Biochemist: What is the target, and where does the binder sit?

Structural biologist: It is YdaS, the antitoxin of the YdaST toxin-antitoxin system from Comamonadaceae. The site is mostly helical and mixes hydrophobic with polar side chains. The structures, and the binding outcomes judged from them, are computed rather than measured.

Biochemist: The target sequence is: MPLNLTINKAAEIAGSQTKLAELLGVARPHISNWKQGSRTCTIDKRIKLAQIAGLDPTTAVLEGLADQLDENDQWQKQAKETLNAILNAFPQT

The starting minibinder, 92 residues long, is: DDDDDKAEVKAIVKLLARKIVRFLRTNPDLLDEVADFANEFLEAFKDASSAKEVLDTLTDEDYFDTEGYSPEMKKFVKKIIKQFKKFKKKLQ

In silico complex, binder last:
Amino acid sequence: MPLNLTINKAAEIAGSQTKLAELLGVARPHISNWKQGSRTCTIDKRIKLAQIAGLDPTTAVLEGLADQLDENDQWQKQAKETLNAILNAFPQT
Amino acid sequence: DDDDDKAEVKAIVKLLARKIVRFLRTNPDLLDEVADFANEFLEAFKDASSAKEVLDTLTDEDYFDTEGYSPEMKKFVKKIIKQFKKFKKKLQ
Repeated sequence: MPLNLTINKAAEIAGSQTKLAELLGVARPHISNWKQGSRTCTIDKRIKLAQIAGLDPTTAVLEGLADQLDENDQWQKQAKETLNAILNAFPQT
Repeated sequence: DDDDDKAEVKAIVKLLARKIVRFLRTNPDLLDEVADFANEFLEAFKDASSAKEVLDTLTDEDYFDTEGYSPEMKKFVKKIIKQFKKFKKKLQ
């Protein structure tokens, strides 16, 4: 699941982006930056987002790994594409 | 650093992903420790210039900081290092 969609689900369950930021212990602008793709979150925040959203935290570990890999680096790009291919084969739970 | 390196990166990542999924299925309370391990794994990719360098780093028993890990997590890390060693041997 793309990070912006996970954030949308987590914010809906939390009640707002402000409440989500409080649950995560982060400043509210971080939520907007993650959602727009100008920054990415850490693996631990990816897991917490999944837990709040009622999504599989195991999948969130792999999603967090893929998010952290730099598409502009040839080795990291290959790893990111492989993780995304594996994630696309996962059942949606 | 063309098709062979791409296949090697794919194999490393597939091995990691499968081991993490299986481990968390039976140890769902160890999410934070797996996240710490995943961050250390990620660091091996950021400094490497080849799949061989990634494997050399991942098979170094001193690379991963396991001192604070639970016994199950320490055992998991040892097992995954052994799997990377087997994969490295196949590439020689």

How do they meet?

Structural biologist: The binder's first helix runs from target W75 past T82 to L62 and T58. Its second helix lies against target residues including I47, L65 and L69.

Biochemist: In the model, does A17K+L24R tighten or loosen the complex?

Structural biologist: It loosens the modelled complex greatly. In the first helix, A17 rests on target L62 and L24 on target T58, but the variant has no reliable placement. Long, charged side chains probably fit poorly here, though either change could be responsible.

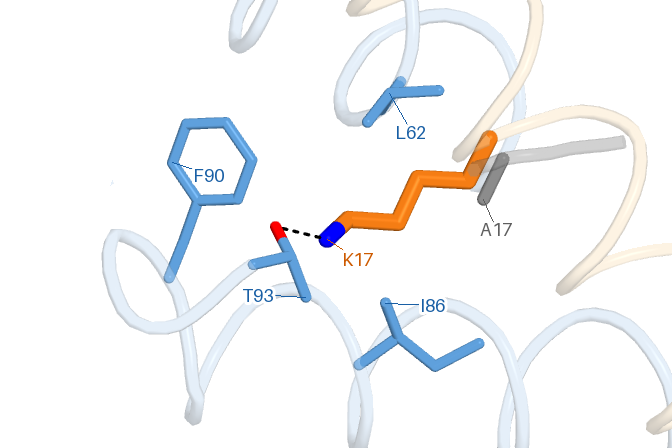
A17K, with the old side chain gray, the new one orange, and target L62, I86, F90 and T93 blue. Throughout, dashed lines are the polar contacts of just the one model drawn; only those that persist from model to model count as bonds in the text.

Biochemist: Is the effect of L31K+S50T on affinity positive, negative or null?

Structural biologist: Strongly negative, by prediction, and the binder's position becomes uncertain. L31 in the second helix lies against target I47 and P57, whereas loop residue S50 only grazes target W75. I suspect the charge placed on that hydrophobic patch.

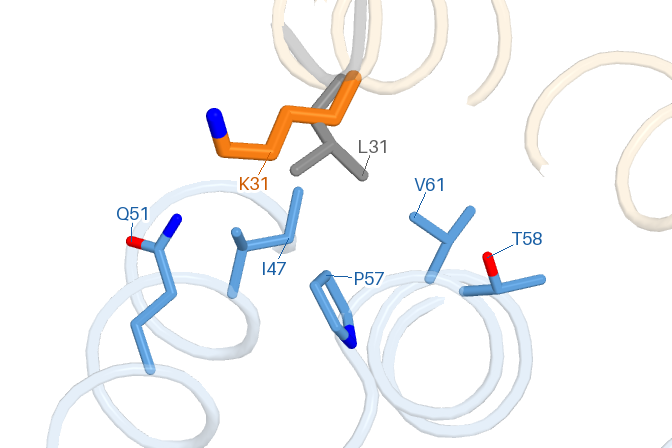
L31K beside target I47, Q51, P57, T58 and V61.

Biochemist: Is D1Y+L24V+N39S likely to gain or lose affinity?

Structural biologist: Likely to lose it. Binder position 1 still has no stable contact, V24 still meets target T58, and position 39 still skims target I43. Binder V34 even adds packing on target V61, and binder F45 a backbone hydrogen bond to target W75, so the contacts don't explain the loss.

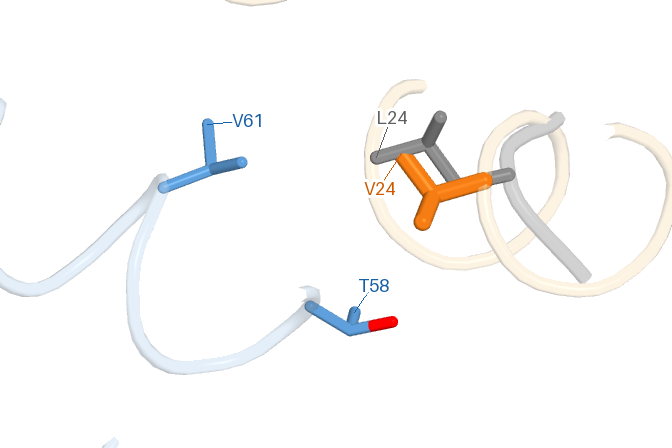
L24V beside target T58 and V61.

Biochemist: What happens to binding with K14L+L31N+S49Y?

Structural biologist: It likely goes down, so the starting design stays. L14 gains packing on target I86, but polar N31 keeps target I47 while losing P57, and Y49 gives up the loop's backbone hydrogen bond to target W75. Elsewhere, binder A35 reaches target I43 and binder V21 leaves target F90. The losses may outweigh the gains.

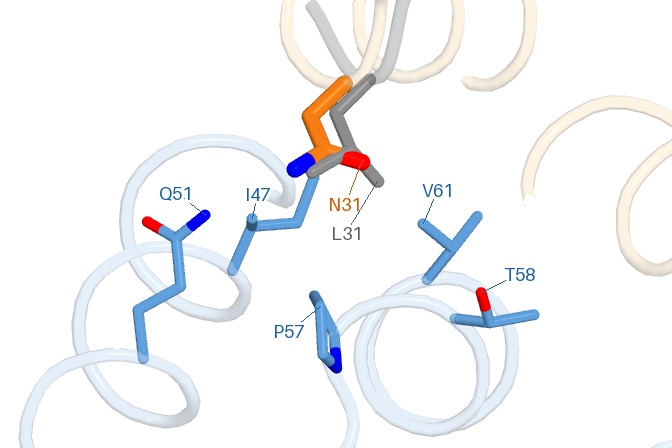
L31N among target I47, Q51, P57, T58 and V61.

Biochemist: Would I regret ordering K10A+L24G, binding-wise?

Structural biologist: No, predicted binding improves, making this the best design so far. Both changes trim the first helix, largely giving up their contacts with target T82 and T58. However, binder R25 now forms a salt bridge with target D56 and lies against T58, while binder V21 reaches target L62. Removing the side chain at 24 may let its neighbours approach, though K10A could also contribute.

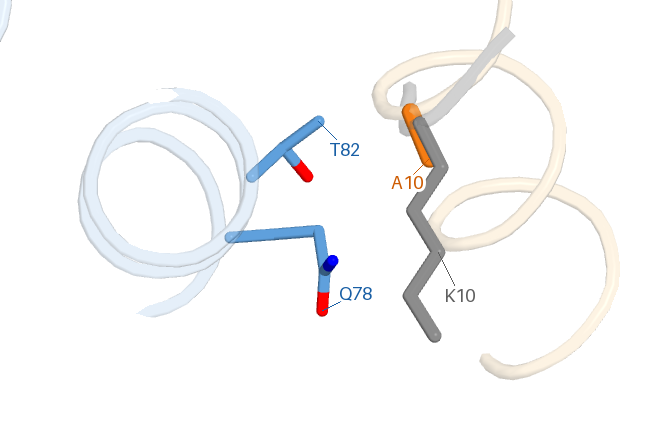
K10A beside target Q78 and T82.

Biochemist: On that background, does A38I+N39V+V54K tighten or loosen the complex?

Structural biologist: It loosens the predicted complex. I38 in the second helix keeps target L65 and adds I43, V39 makes no stable contact, and position 54 in the third helix stays on target W75. Binder I20 and V34 both lose target V61, so extra bulk at 38 may prop the surfaces apart.

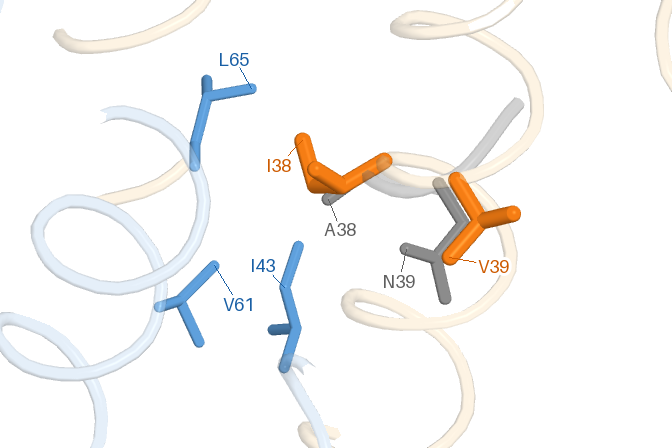
A38I+N39V near target I43, V61 and L65.

Biochemist: Is the effect of K6R+F45I positive, negative or null?

Structural biologist: Negative for predicted affinity. R6 meets target Q78 just as lysine does. I45 retains the backbone hydrogen bond to target W75 but loses target A79, suggesting that the shorter, branched side chain lacks the ring's reach.

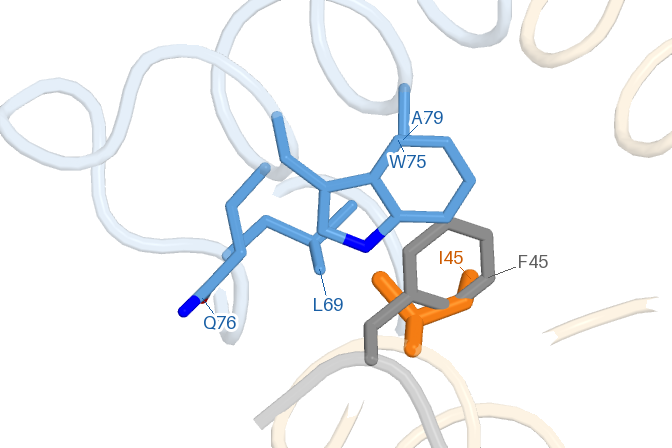
F45I among target L69, W75, Q76 and A79.

Biochemist: Should L31M+L42F gain or lose affinity?

Structural biologist: It is likely to lose a great deal. In the second helix, L31 fits against target I47, P57 and T58, and L42 against target L65, Q68 and L69. The variant cannot be placed with confidence. Both replacements are hydrophobic, so shape probably matters at one or both positions.

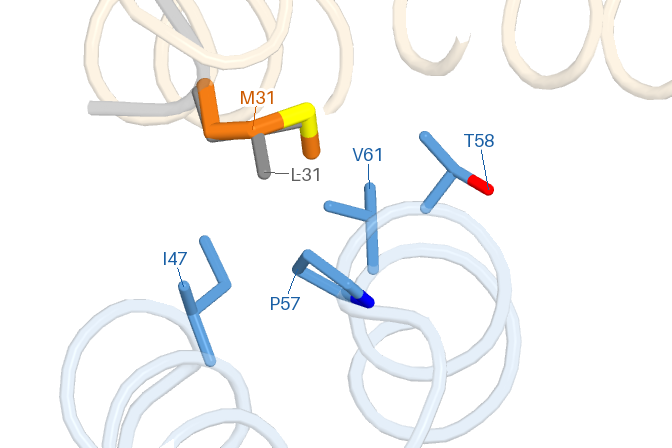
L31M beside target I47, P57, T58 and V61.

Biochemist: What happens to binding with K6L+K14A?

Structural biologist: It likely stays put, and neither change is kept. L6 touches target Q74 as well as Q78, while A14 largely lets go of target T82 and I86. Binder K46 gains a hydrogen bond to the target's Q68 backbone, and binder A51 meets target W75. Gains and losses may cancel.

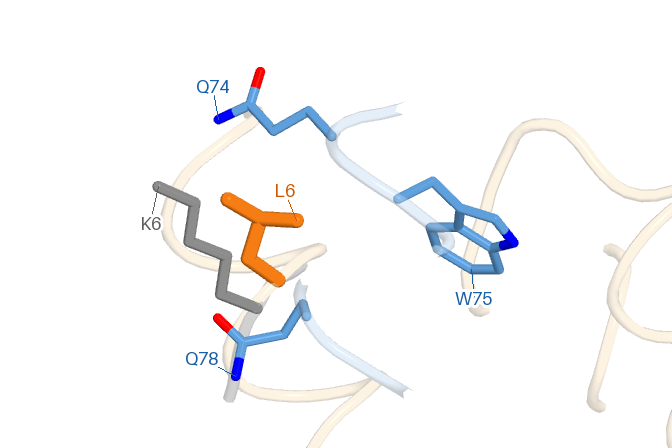
K6L near target Q74, W75 and Q78.

Biochemist: Would I regret ordering G24L+A38L?

Structural biologist: Probably, as predicted binding gets worse. The restored L24 contacts target T58 and V61, and L38 trades target L65 for I43. Binder R25 loses its salt bridge, binder I20 leaves target V61, and binder K14 leaves target I86. This fits a need for close approach at 24 or 38, without separating them.

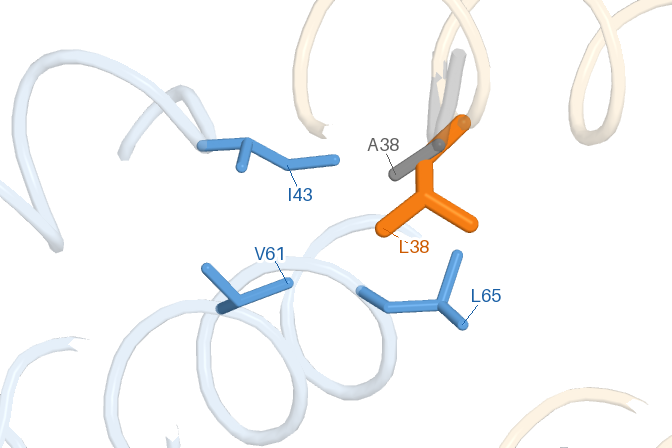
A38L near target I43, V61 and L65.

Biochemist: Does D5E+K14T+V21L tighten or loosen the modelled complex?

Structural biologist: It tightens it in the model and becomes the best design so far. All three changes lie in the first helix. The longer E5 reaches target W75, as binder A51 now does too. T14 keeps target I86 but drops T82, and L21 keeps target L62 but drops T58 and F90. Leucine may fit L62 more snugly, but the contacts don't reveal which change helps.

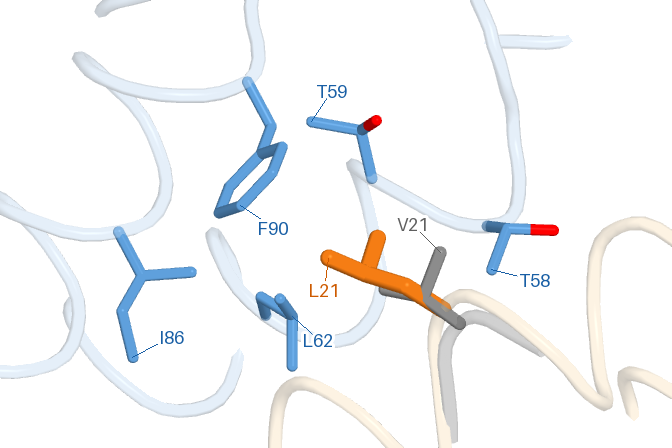
V21L among target T58, T59, L62, I86 and F90.

Biochemist: Is adding V9E+N39D positive, negative or null for affinity?

Structural biologist: Positive in the prediction, so both are carried forward. E9 preserves valine's packing on target W75, Q78 and A79, and adds hydrogen bonds to target Q78 and the A79 backbone. Glutamate can pack with its carbon stem while its tip makes polar contacts. Binder L31 also gains target I47, binder F45 gains target L69, and the binder's A48 backbone bonds to target W75 as binder A51 leaves it. D39 only brushes target I43, making E9 the likelier, though unproven, contributor.

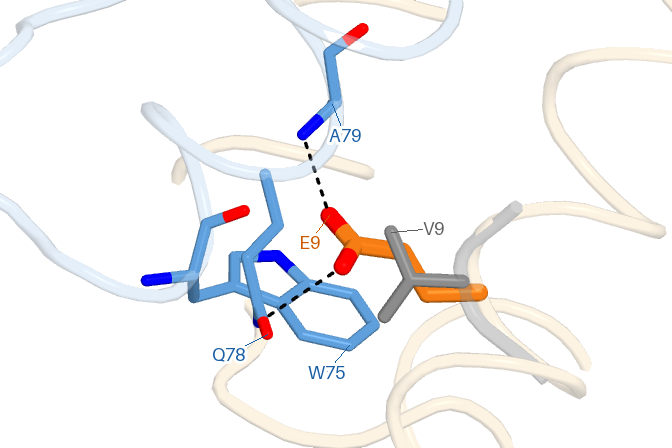
V9E beside target W75, Q78 and A79.

Biochemist: Is E9M+A11S+R18M likely to gain or lose affinity?

Structural biologist: Likely to lose it. M9 forfeits the hydrogen bonds and the packing on target A79. S11 has no stable target contact, while M18 picks up target F90. Around target W75, binder E5 and S49 gain contacts, but binder F45 and A48 lose their backbone hydrogen bonds, and F45 also leaves target L69.

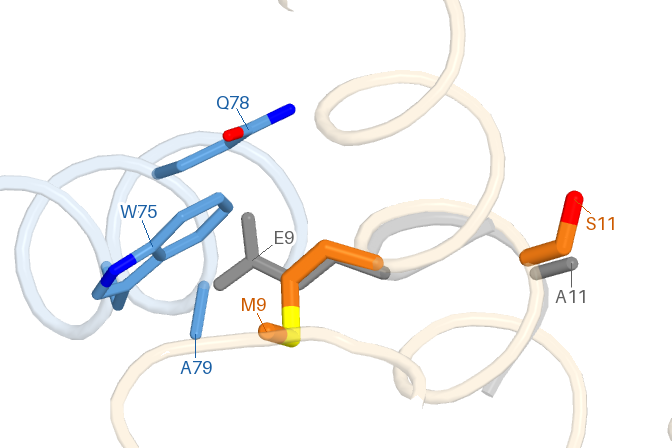
E9M+A11S with target W75, Q78 and A79.

Biochemist: What happens to binding with A10Q+T14L?

Structural biologist: It likely holds steady, leaving the best design so far in place. Q10 makes fuller contact with target T82, and L14 sits on target I86 as threonine does. These two positions appear fairly tolerant.

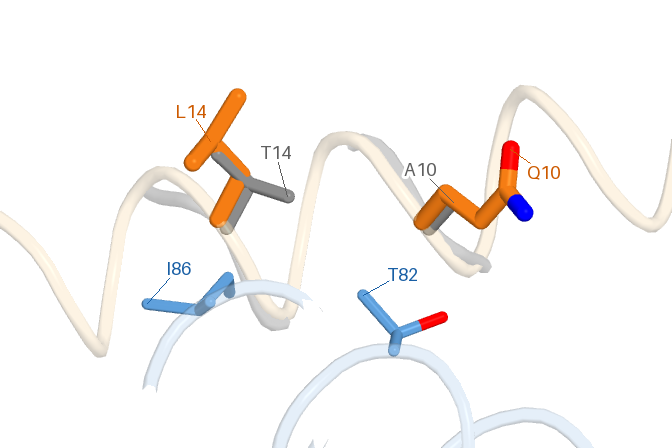
A10Q+T14L beside target T82 and I86.

Biochemist: Is D2L+F45I+E61D something I'd regret ordering?

Structural biologist: Probably, since computed binding worsens. Binder positions 2 and 61 have no stable target contact before or after. I45 keeps its backbone hydrogen bond but loses the ring's packing on target L69, W75 and A79. Binder A48 loses its bond to target W75, although binder L21 gains target T58. F45I has now fared worse with different companions, which points to the missing ring.

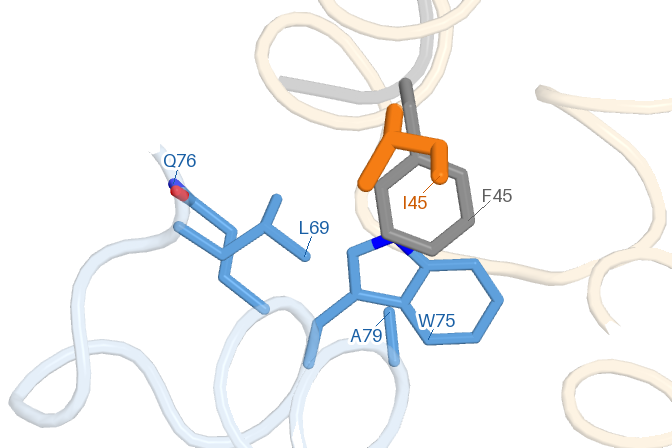
F45I with target L69, W75, Q76 and A79.

Biochemist: Does E9M+R18M tighten or loosen the complex?

Structural biologist: It loosens the modelled complex, so the earlier loss doesn't require A11S. M9 packs against target W75, Q78 and A79 but lacks glutamate's hydrogen bonds. M18 again meets target F90, and at target W75, binder E5 gains contact while binder A48 loses its bond. Packing alone seems a poor substitute for E9's polar contacts, though R18M could share the blame.

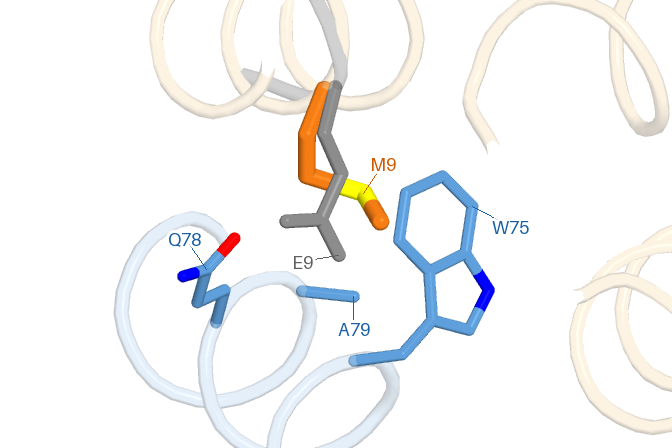
E9M beside target W75, Q78 and A79.

Biochemist: Which design comes out best overall?

Structural biologist: The one carrying D5E+V9E+K10A+K14T+V21L+L24G+N39D. It is predicted to bind far better than the start, with a confidently modelled interface.

Its sequence is: DDDDEKAEEAAIVTLLARKILRFGRTNPDLLDEVADFADEFLEAFKDASSAKEVLDTLTDEDYFDTEGYSPEMKKFVKKIIKQFKKFKKKLQ

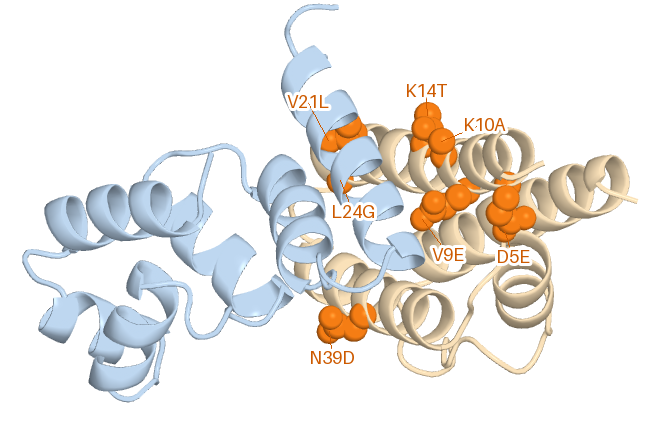
The whole final complex, with the target pale blue, the binder pale orange, and side chains that differ from the start as orange spheres.

Biochemist: So what does this target want from a binder?

Structural biologist: The predictions favor a closely fitted hydrophobic core with polar anchors at both ends. On the first helix, binder V13, A17, I20 and L21 cover target A79, L83, I86, L62 and V61. On the second, the favored side chains are leucine at 31 for target I47 and P57, leucine at 42 for target L65 and L69, and phenylalanine at 45 for target L69, W75 and A79.

At one end, they favor glutamate at binder position 9, hydrogen-bonded to target Q78 and A79, alongside binder backbone bonds to target W75. At the other, they favor glycine at binder position 24, with binder R25 paired to target D56. Binder positions 10 and 14 allow more variety.

Because the changes come in groups, the cautions are inferences. The predictions favor keeping binder positions 17, 24 and 38 very small, and avoiding charged or polar side chains at 31, reshaping of the leucines at 31 and 42, and loss of the ring at 45.